Scientist: The target is BtuF from Psychrobacter, the vitamin B12-binding component of an ABC transporter, or possibly one domain of it.

Target sequence: MLTACHQPITAQKDAQVGNTDNANINIVSPDWGNAATLTAMGYPPIATGDVRVWDRWVGTPELPTSIIDLGIRYQPNAELVAQLPVDLVIDNFFYEHARNLYGDVPSESVMFAAKGDTATWADYTEPTRQLGQLIDEPALAESYITKKSDRYQTGK

Starting minibinder, 71 residues: MDEAYISALIDELVGFRENSPDIDDSRFRKIARDLIESFARATGSPVTEEEIEEIIKAAESRKPDFPFERF

Predicted starting complex, target first:
Amino acid sequence: MLTACHQPITAQKDAQVGNTDNANINIVSPDWGNAATLTAMGYPPIATGDVRVWDRWVGTPELPTSIIDLGIRYQPNAELVAQLPVDLVIDNFFYEHARNLYGDVPSESVMFAAKGDTATWADYTEPTRQLGQLIDEPALAESYITKKSDRYQTGK
Amino acid sequence: MDEAYISALIDELVGFRENSPDIDDSRFRKIARDLIESFARATGSPVTEEEIEEIIKAAESRKPDFPFERF
């Protein structure tokens, strides 16, 4: 039974009911690897860097029209970041030097990179699963991995 | 620093410079130094000032066909 815990937990669950994307925590991912993967998983960040050139250099997935452009991804705009309701920063080690701009917001590192000369499927799926754990949506990560595997076999 | 790491850093900075055409040289060099030092800490591969300058100079000289043809 859930005497004291029921009311806070119940209130949060009620707030999630009837909302299409309010269950998502507010993620900032300045790097494009995490931003693209999160977006493709259906859990887009609220902001990423260098959005102005995304179509040319990344292209797919399309970012939501609500996405906030941080400016230079390796050095986000400090005044803008201070106004964002960020719950979690997900970046990689190329971005470690900029983490202090987010103040006390927790940060987690996820790296999409080949370990050897040729990328393997694990180089993609391991960080994707890491993302699923970080957002507490492991099923989204597995669903996305499955869709990508099926598309590779089907649309080769 | 390992030569493969130096190459990876140059590739990253070339790409950054290409997708940031309005960035001035002073701002680019400051970001580049921060990025190189962060990489060195994350990988446990110490970098010297001479290596930092060599990486930055290589990235500034550009290899336009190389990044265009790699993905």

Where does the binder sit?

Colleague: On an aromatic-rich surface. Target loops supply Ile72, Arg73, Tyr74, Gln75, Phe93 and Phe94, and target helices add Trp32, Trp57, Glu96 and His97. The binder meets them mainly with its first two helices. All structures and binding changes here are computed predictions, with no measurement to confirm them.

Scientist: With the start as the reference, what does P21Y do? Binder Pro21 lies in a loop and has no steady target contact.

Colleague: The mutant underperforms in silico. Tyrosine finds no steady contact either, and the pose shifts. Proline may help shape the loop.

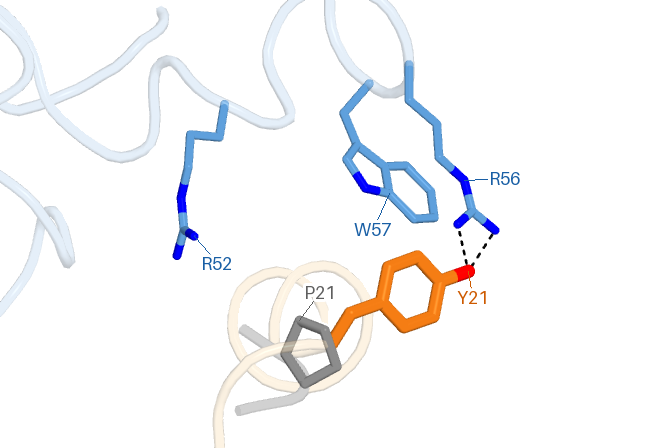
P21Y near target Arg52, Arg56 and Trp57, with the old side chain gray, the new one orange and target residues blue. The close-ups each come from a single predicted structure, whose polar contacts are dashed; the text follows the consensus of the predictions, so the two can differ.

Scientist: And I23W? That loop isoleucine only grazes target Ile72.

Colleague: It underperforms in silico, with no reliable placement on the target. Tryptophan may be too bulky here.

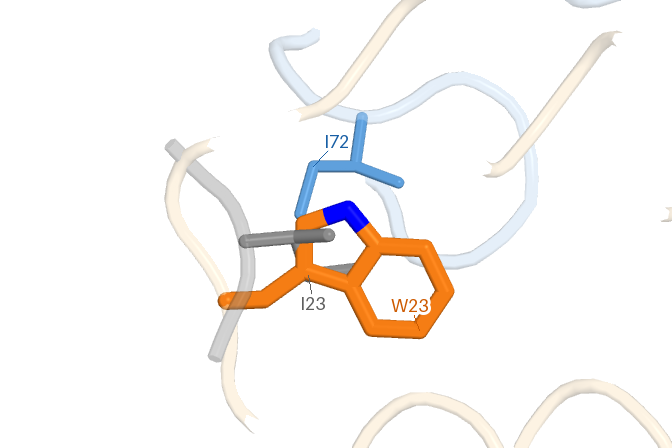
I23W beside target Ile72.

Scientist: F16Y adds a hydroxyl to a first-helix ring that rests on target Ile72 and Tyr74.

Colleague: In silico, that underperforms the reference, and the docking becomes uncertain. A hydroxyl is costly to bury without a partner, which could explain it.

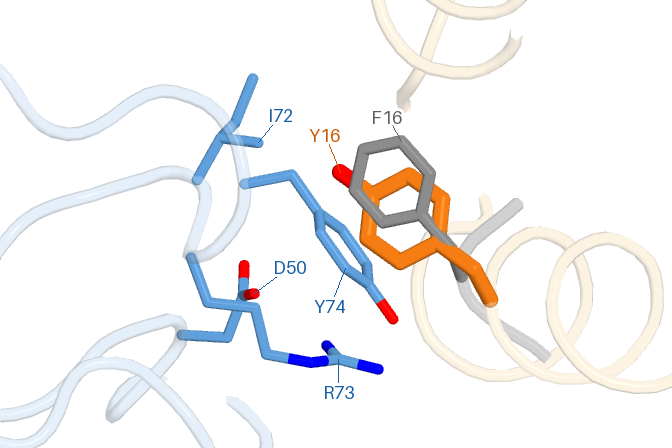
F16Y with target Ile72, Arg73 and Tyr74.

Scientist: What about L9P+K30E+F39A? Leu9, in the first helix, contacts target Phe94. In the second, Lys30 has no steady partner and Phe39 lies against target Phe93 and Phe94.

Colleague: This underperforms heavily in silico and lacks a dependable pose. Proline can break a helix and alanine gives up the ring, though their effects can't be separated.

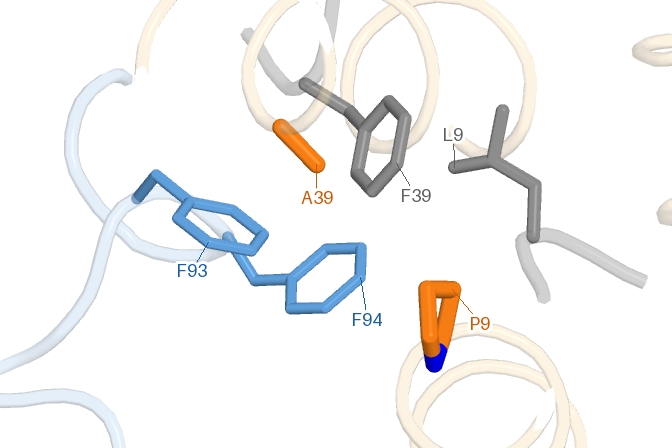
F39A and L9P with target Phe93 and Phe94.

Scientist: I23W+K30Y+F39D changes the light contact with target Ile72, the unpartnered lysine and that same ring.

Colleague: The mutant underperforms in silico by a wide margin, and its position is unresolved. I23W already hurts alone, and aspartate would put a charge against the target's phenylalanines.

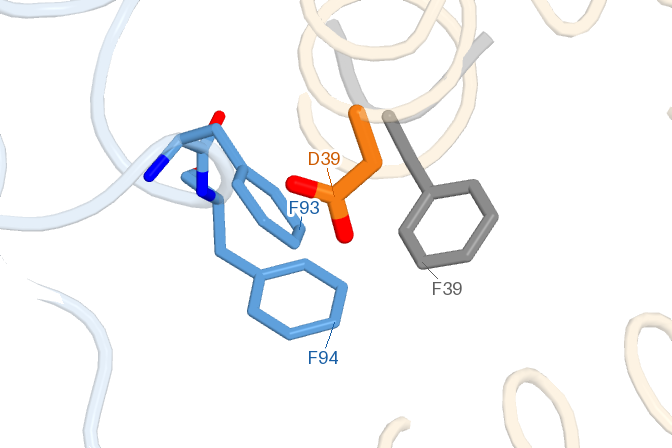
F39D overlaid on the reference pose, near target Phe93 and Phe94.

Scientist: How about E12Q+I31L+S38I? First-helix Glu12 hydrogen-bonds to target Tyr74 and lies against it and Phe94. On the second helix, Ile31 contacts target Ile72, Tyr74 and Gln75, while Ser38 brushes Glu96 and His97.

Colleague: It underperforms sharply in silico, with no trustworthy pose. Glutamine might weaken the hydrogen bond, or either aliphatic swap might fit poorly.

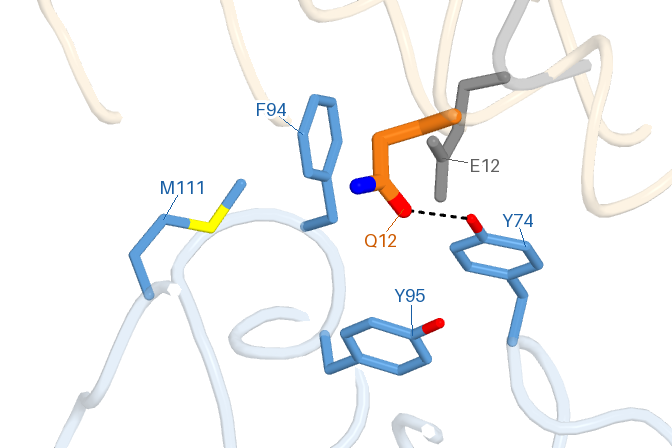
E12Q with target Tyr74, Phe94 and Tyr95.

Scientist: Take S38R alone, at that faint contact with target Glu96 and His97.

Colleague: Arginine underperforms serine in silico, and no clear binding mode emerges. It could in principle pair with Glu96, but may lack the room.

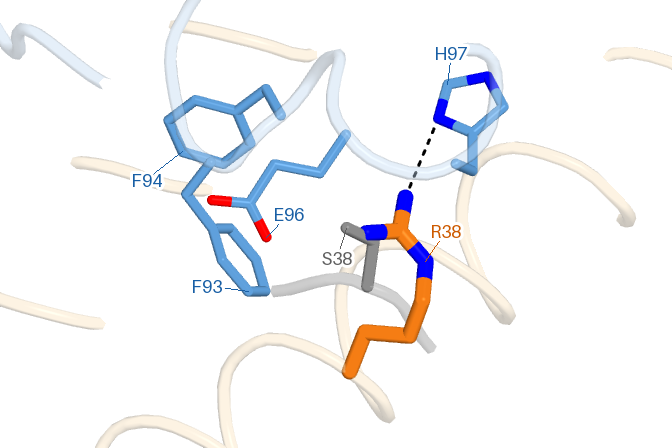
S38R with target Phe93, Glu96 and His97.

Scientist: E12M+F16Y+F39Q alters Glu12 and Phe16, both on target Tyr74, and Phe39, on target Phe93 and Phe94.

Colleague: In silico it underperforms badly, without settling on the target. Methionine can't replace the carboxylate's hydrogen bond, glutamine is a polar substitute for a ring, and F16Y is unfavorable alone.

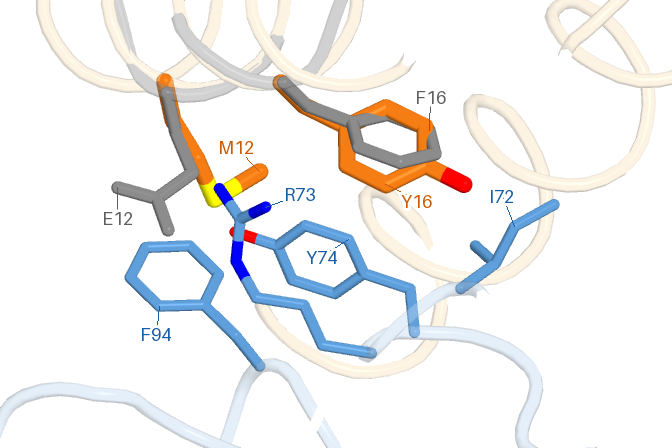
E12M and F16Y overlaid on the reference pose, with target Ile72, Tyr74 and Phe94.

Scientist: And I23E+D34Y+A42M? Ile23 skims target Ile72. Along the second helix, Asp34 rests on target His97 and Ala42 just reaches Phe93.

Colleague: That combination strongly underperforms in silico and can't be placed with confidence. Charge beside Ile72 or added bulk on the helix could be responsible.

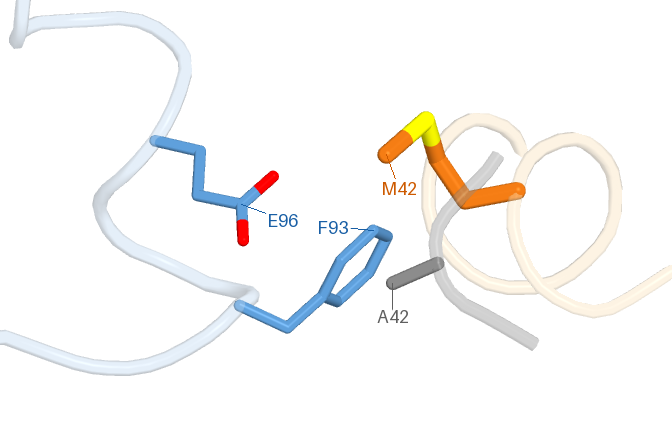
A42M with target Phe93 and Glu96.

Scientist: In S20N+D34E+F39L, loop residue Ser20 lightly touches target Asp50, Asp34 meets His97, and Phe39 meets Phe93 and Phe94.

Colleague: Conservative as they look, the swaps together underperform greatly in silico, leaving the pose in doubt. Leucine stays hydrophobic but lacks a flat aromatic face, which is one possible cause.

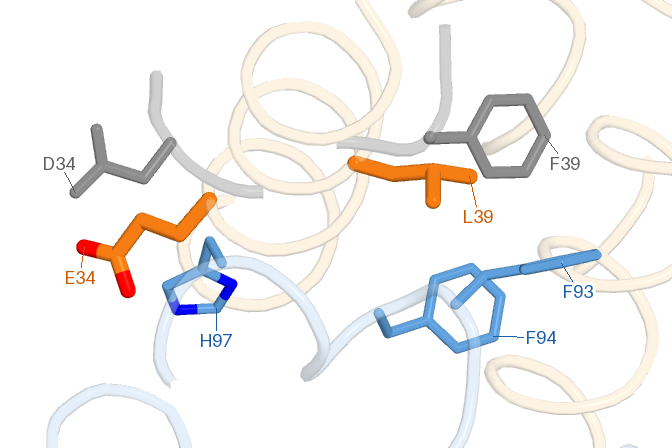
F39L and D34E with target Phe93, Phe94 and His97.

Scientist: What of I23W+I31F+R41H? Ile23 grazes target Ile72, Ile31 sits against Ile72, Tyr74 and Gln75, and second-helix Arg41 brushes target Glu96.

Colleague: It underperforms severely in silico, with no credible docking. Beyond the cost of I23W, phenylalanine may overfill the space at 31.

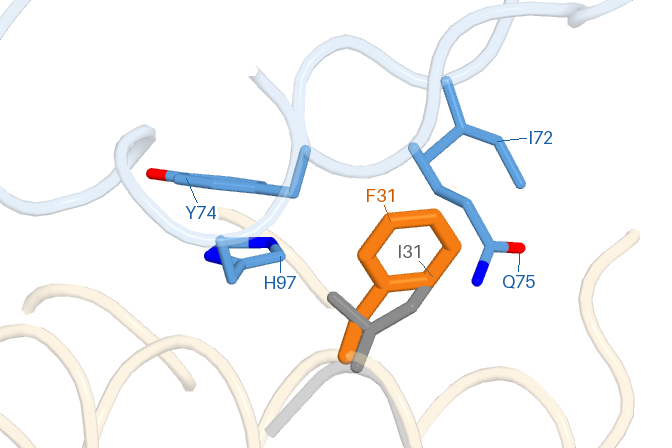
I31F overlaid on the reference pose, with target Ile72, Tyr74 and Gln75.

Scientist: What does S20N do by itself, at that light touch on target Asp50?

Colleague: Even alone it underperforms heavily in silico and has no reliable pose. So slight a contact doesn't explain this, though the loop may need a small residue. It also means the earlier triple can't be blamed on F39L.

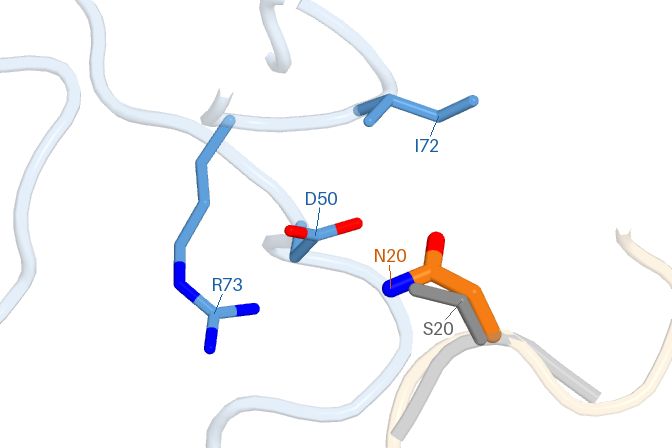
S20N overlaid on the reference pose, near target Asp50, Ile72 and Arg73.

Scientist: S38D puts an acid where serine brushes target Glu96 and His97.

Colleague: Aspartate underperforms by a large margin in silico, and placement is uncertain. Repulsion from Glu96 may add to the crowding suspected with arginine.

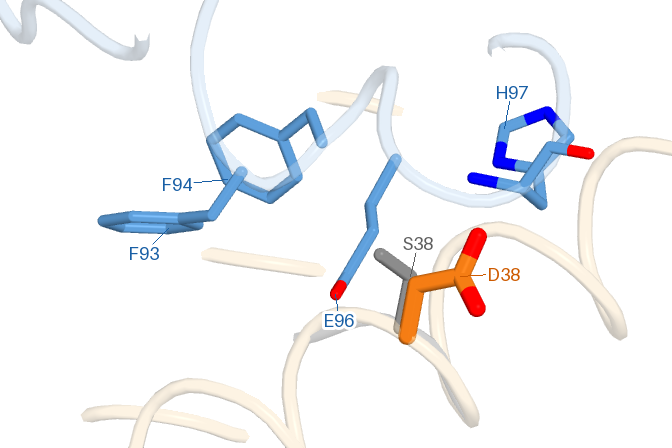
S38D overlaid on the reference pose, with target Phe93, Glu96 and His97.

Scientist: And L9Q+S38A+A42P? Leu9 contacts target Phe94, Ser38 skims Glu96 and His97, and Ala42 skims Phe93.

Colleague: In silico, the mutant underperforms markedly and yields no firm pose. Glutamine makes a greasy contact polar and proline may distort the second helix, so this says little about alanine at 38.

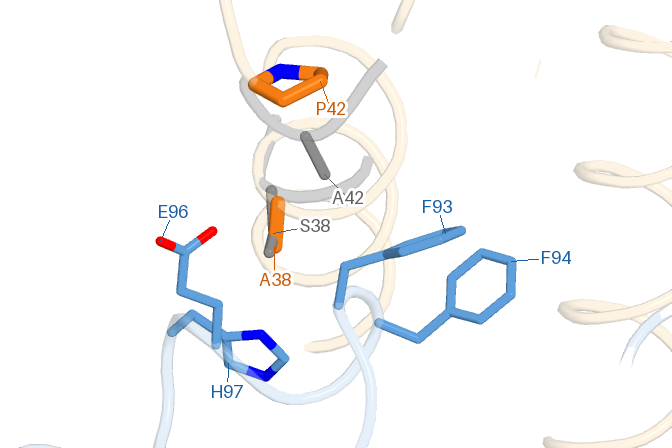
S38A and A42P overlaid on the reference pose, with target Phe93, Glu96 and His97.

Scientist: Consider E12D+D22A+R27H. Glu12 hydrogen-bonds to target Tyr74, loop residue Asp22 just reaches target Arg52, and second-helix Arg27 hydrogen-bonds to target Gln75.

Colleague: It underperforms steeply in silico, with its binding mode unresolved. The shorter side chains may fall short of their polar partners.

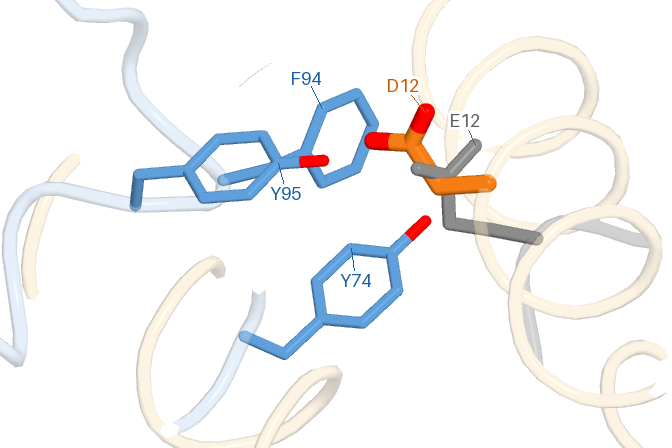
E12D with target Tyr74, Phe94 and Tyr95.

Scientist: F16E+D22E+D34L changes Phe16 on target Ile72 and Tyr74, Asp22 at the edge of Arg52, and Asp34 on His97.

Colleague: That underperforms far below the reference in silico, lacking a convincing pose. Charge in place of the ring is a likely culprit, though it isn't isolated.

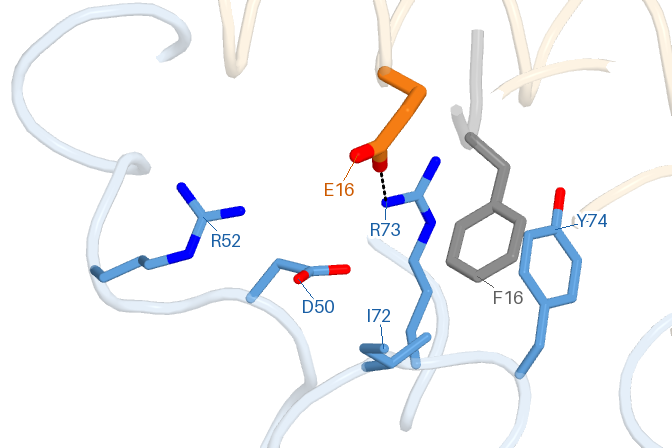
F16E with target Ile72, Arg73 and Tyr74.

Scientist: What about L35V? This second-helix leucine lies against target Tyr74, Phe94 and His97.

Colleague: It outperforms the start by a wide margin in silico and becomes the reference. Valine keeps Tyr74 and Phe94 but lets go of His97, while binder Ser38 gains a hydrogen bond to the backbone of target Glu96. The shorter side chain probably lets the helix settle closer.

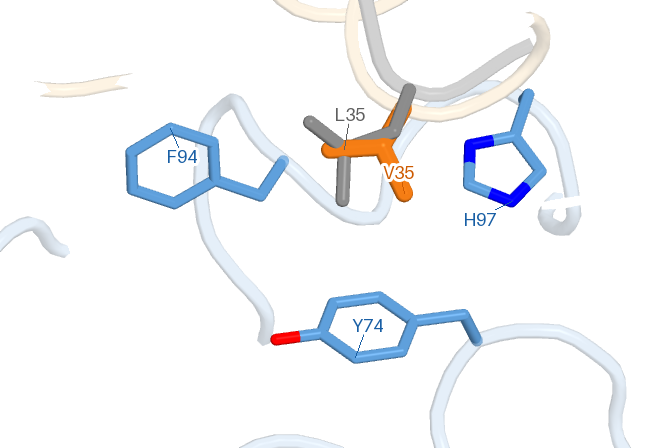
L35V with target Tyr74, Phe94 and His97.

Scientist: On that background, what does N19Q+D34N+R70Y do? First-helix Asn19 contacts target Trp32 and Trp57 and hydrogen-bonds to Arg73. Asp34 rests on target His97, and Arg70, in the binder's tail, on Trp57.

Colleague: The mutant underperforms in silico, so L35V alone remains the reference. Gln19 and Asn34 keep the old contacts, while Tyr70 moves to target Trp32, Gly33, Ala36 and Val58. Binder Asp22 gains a salt bridge with Arg52, Ile23 meets Ile72 and Phe71 meets target Trp121, but Ile31 loses Gln75. These contacts don't readily explain the decline.

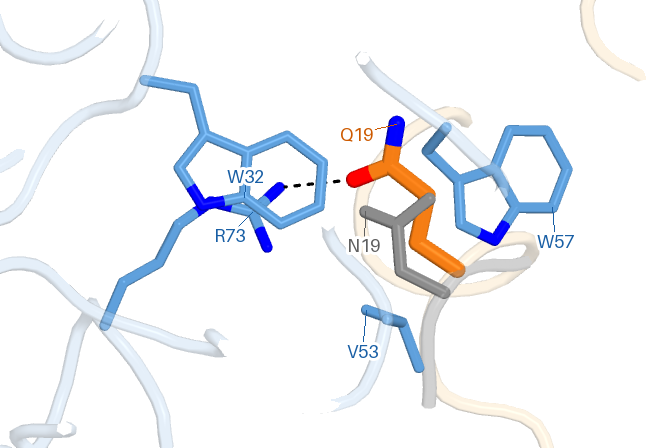
N19Q with target Trp32, Trp57 and Arg73.

Scientist: And D34N+S38G+A42K? Asp34 lies on target His97. Ser38 now touches His97 and hydrogen-bonds to the backbone of Phe93, Glu96 and His97, while Ala42 rests on Phe93.

Colleague: This outperforms the reference in silico, and the swaps are kept. Asn34 retains His97, Gly38 only grazes Glu96 and His97, and Lys42 lies along Phe93 and Glu96, despite the like charge of target Arg99 nearby. Binder Asp22 forms a salt bridge with Arg52, Ile23 meets Ile72, and Val35 regains His97. Less negative charge near Glu96 may help, as may glycine's small size, but no swap earns individual credit.

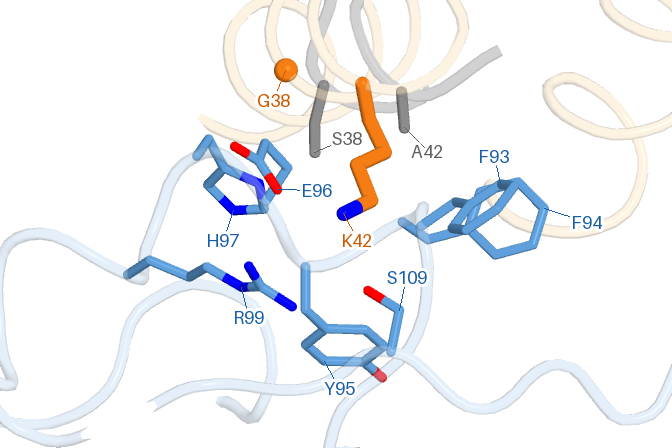
S38G and A42K with target Phe93, Glu96, His97 and Arg99.

Scientist: Which design is best overall?

Colleague: The one carrying D34N+L35V+S38G+A42K. It far outperforms the start in silico, with a confidently modelled interface.

Final sequence: MDEAYISALIDELVGFRENSPDIDDSRFRKIARNVIEGFARKTGSPVTEEEIEEIIKAAESRKPDFPFERF

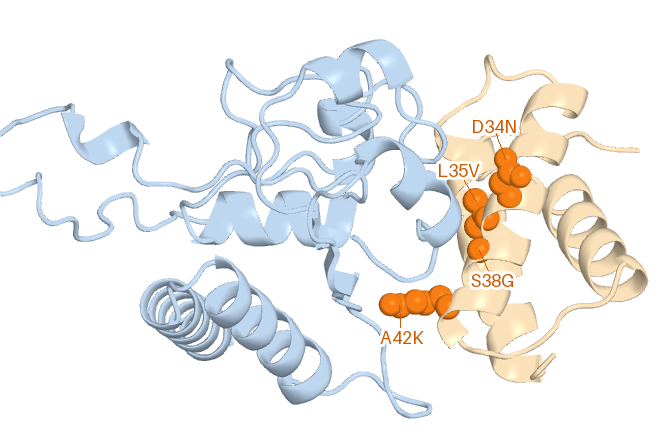
The final complex, target pale blue and binder pale orange, with side chains that differ from the start as orange spheres.

Scientist: So what does this target want from a binder?

Colleague: The predictions favor hydrophobic cover for target Ile72, Tyr74, Phe93 and Phe94, supplied by binder Leu9, Phe16, Ile23, Ile31, Phe39 and a compact valine at 35. Around that, they favor polar pairs: binder Glu12 with target Tyr74, Asn19 with Arg73, Asp22 with Arg52, and Arg27 with Gln75. Near target Glu96 and His97, they favor a very small residue at 38, with Asn34 and Lys42 supported only alongside Gly38.

They disfavor tyrosine at 16 or 21, tryptophan at 23, asparagine at 20, and arginine or aspartate at 38. Helix prolines and replacements for Glu12 or Phe39 also look risky, although that evidence comes only from combined swaps.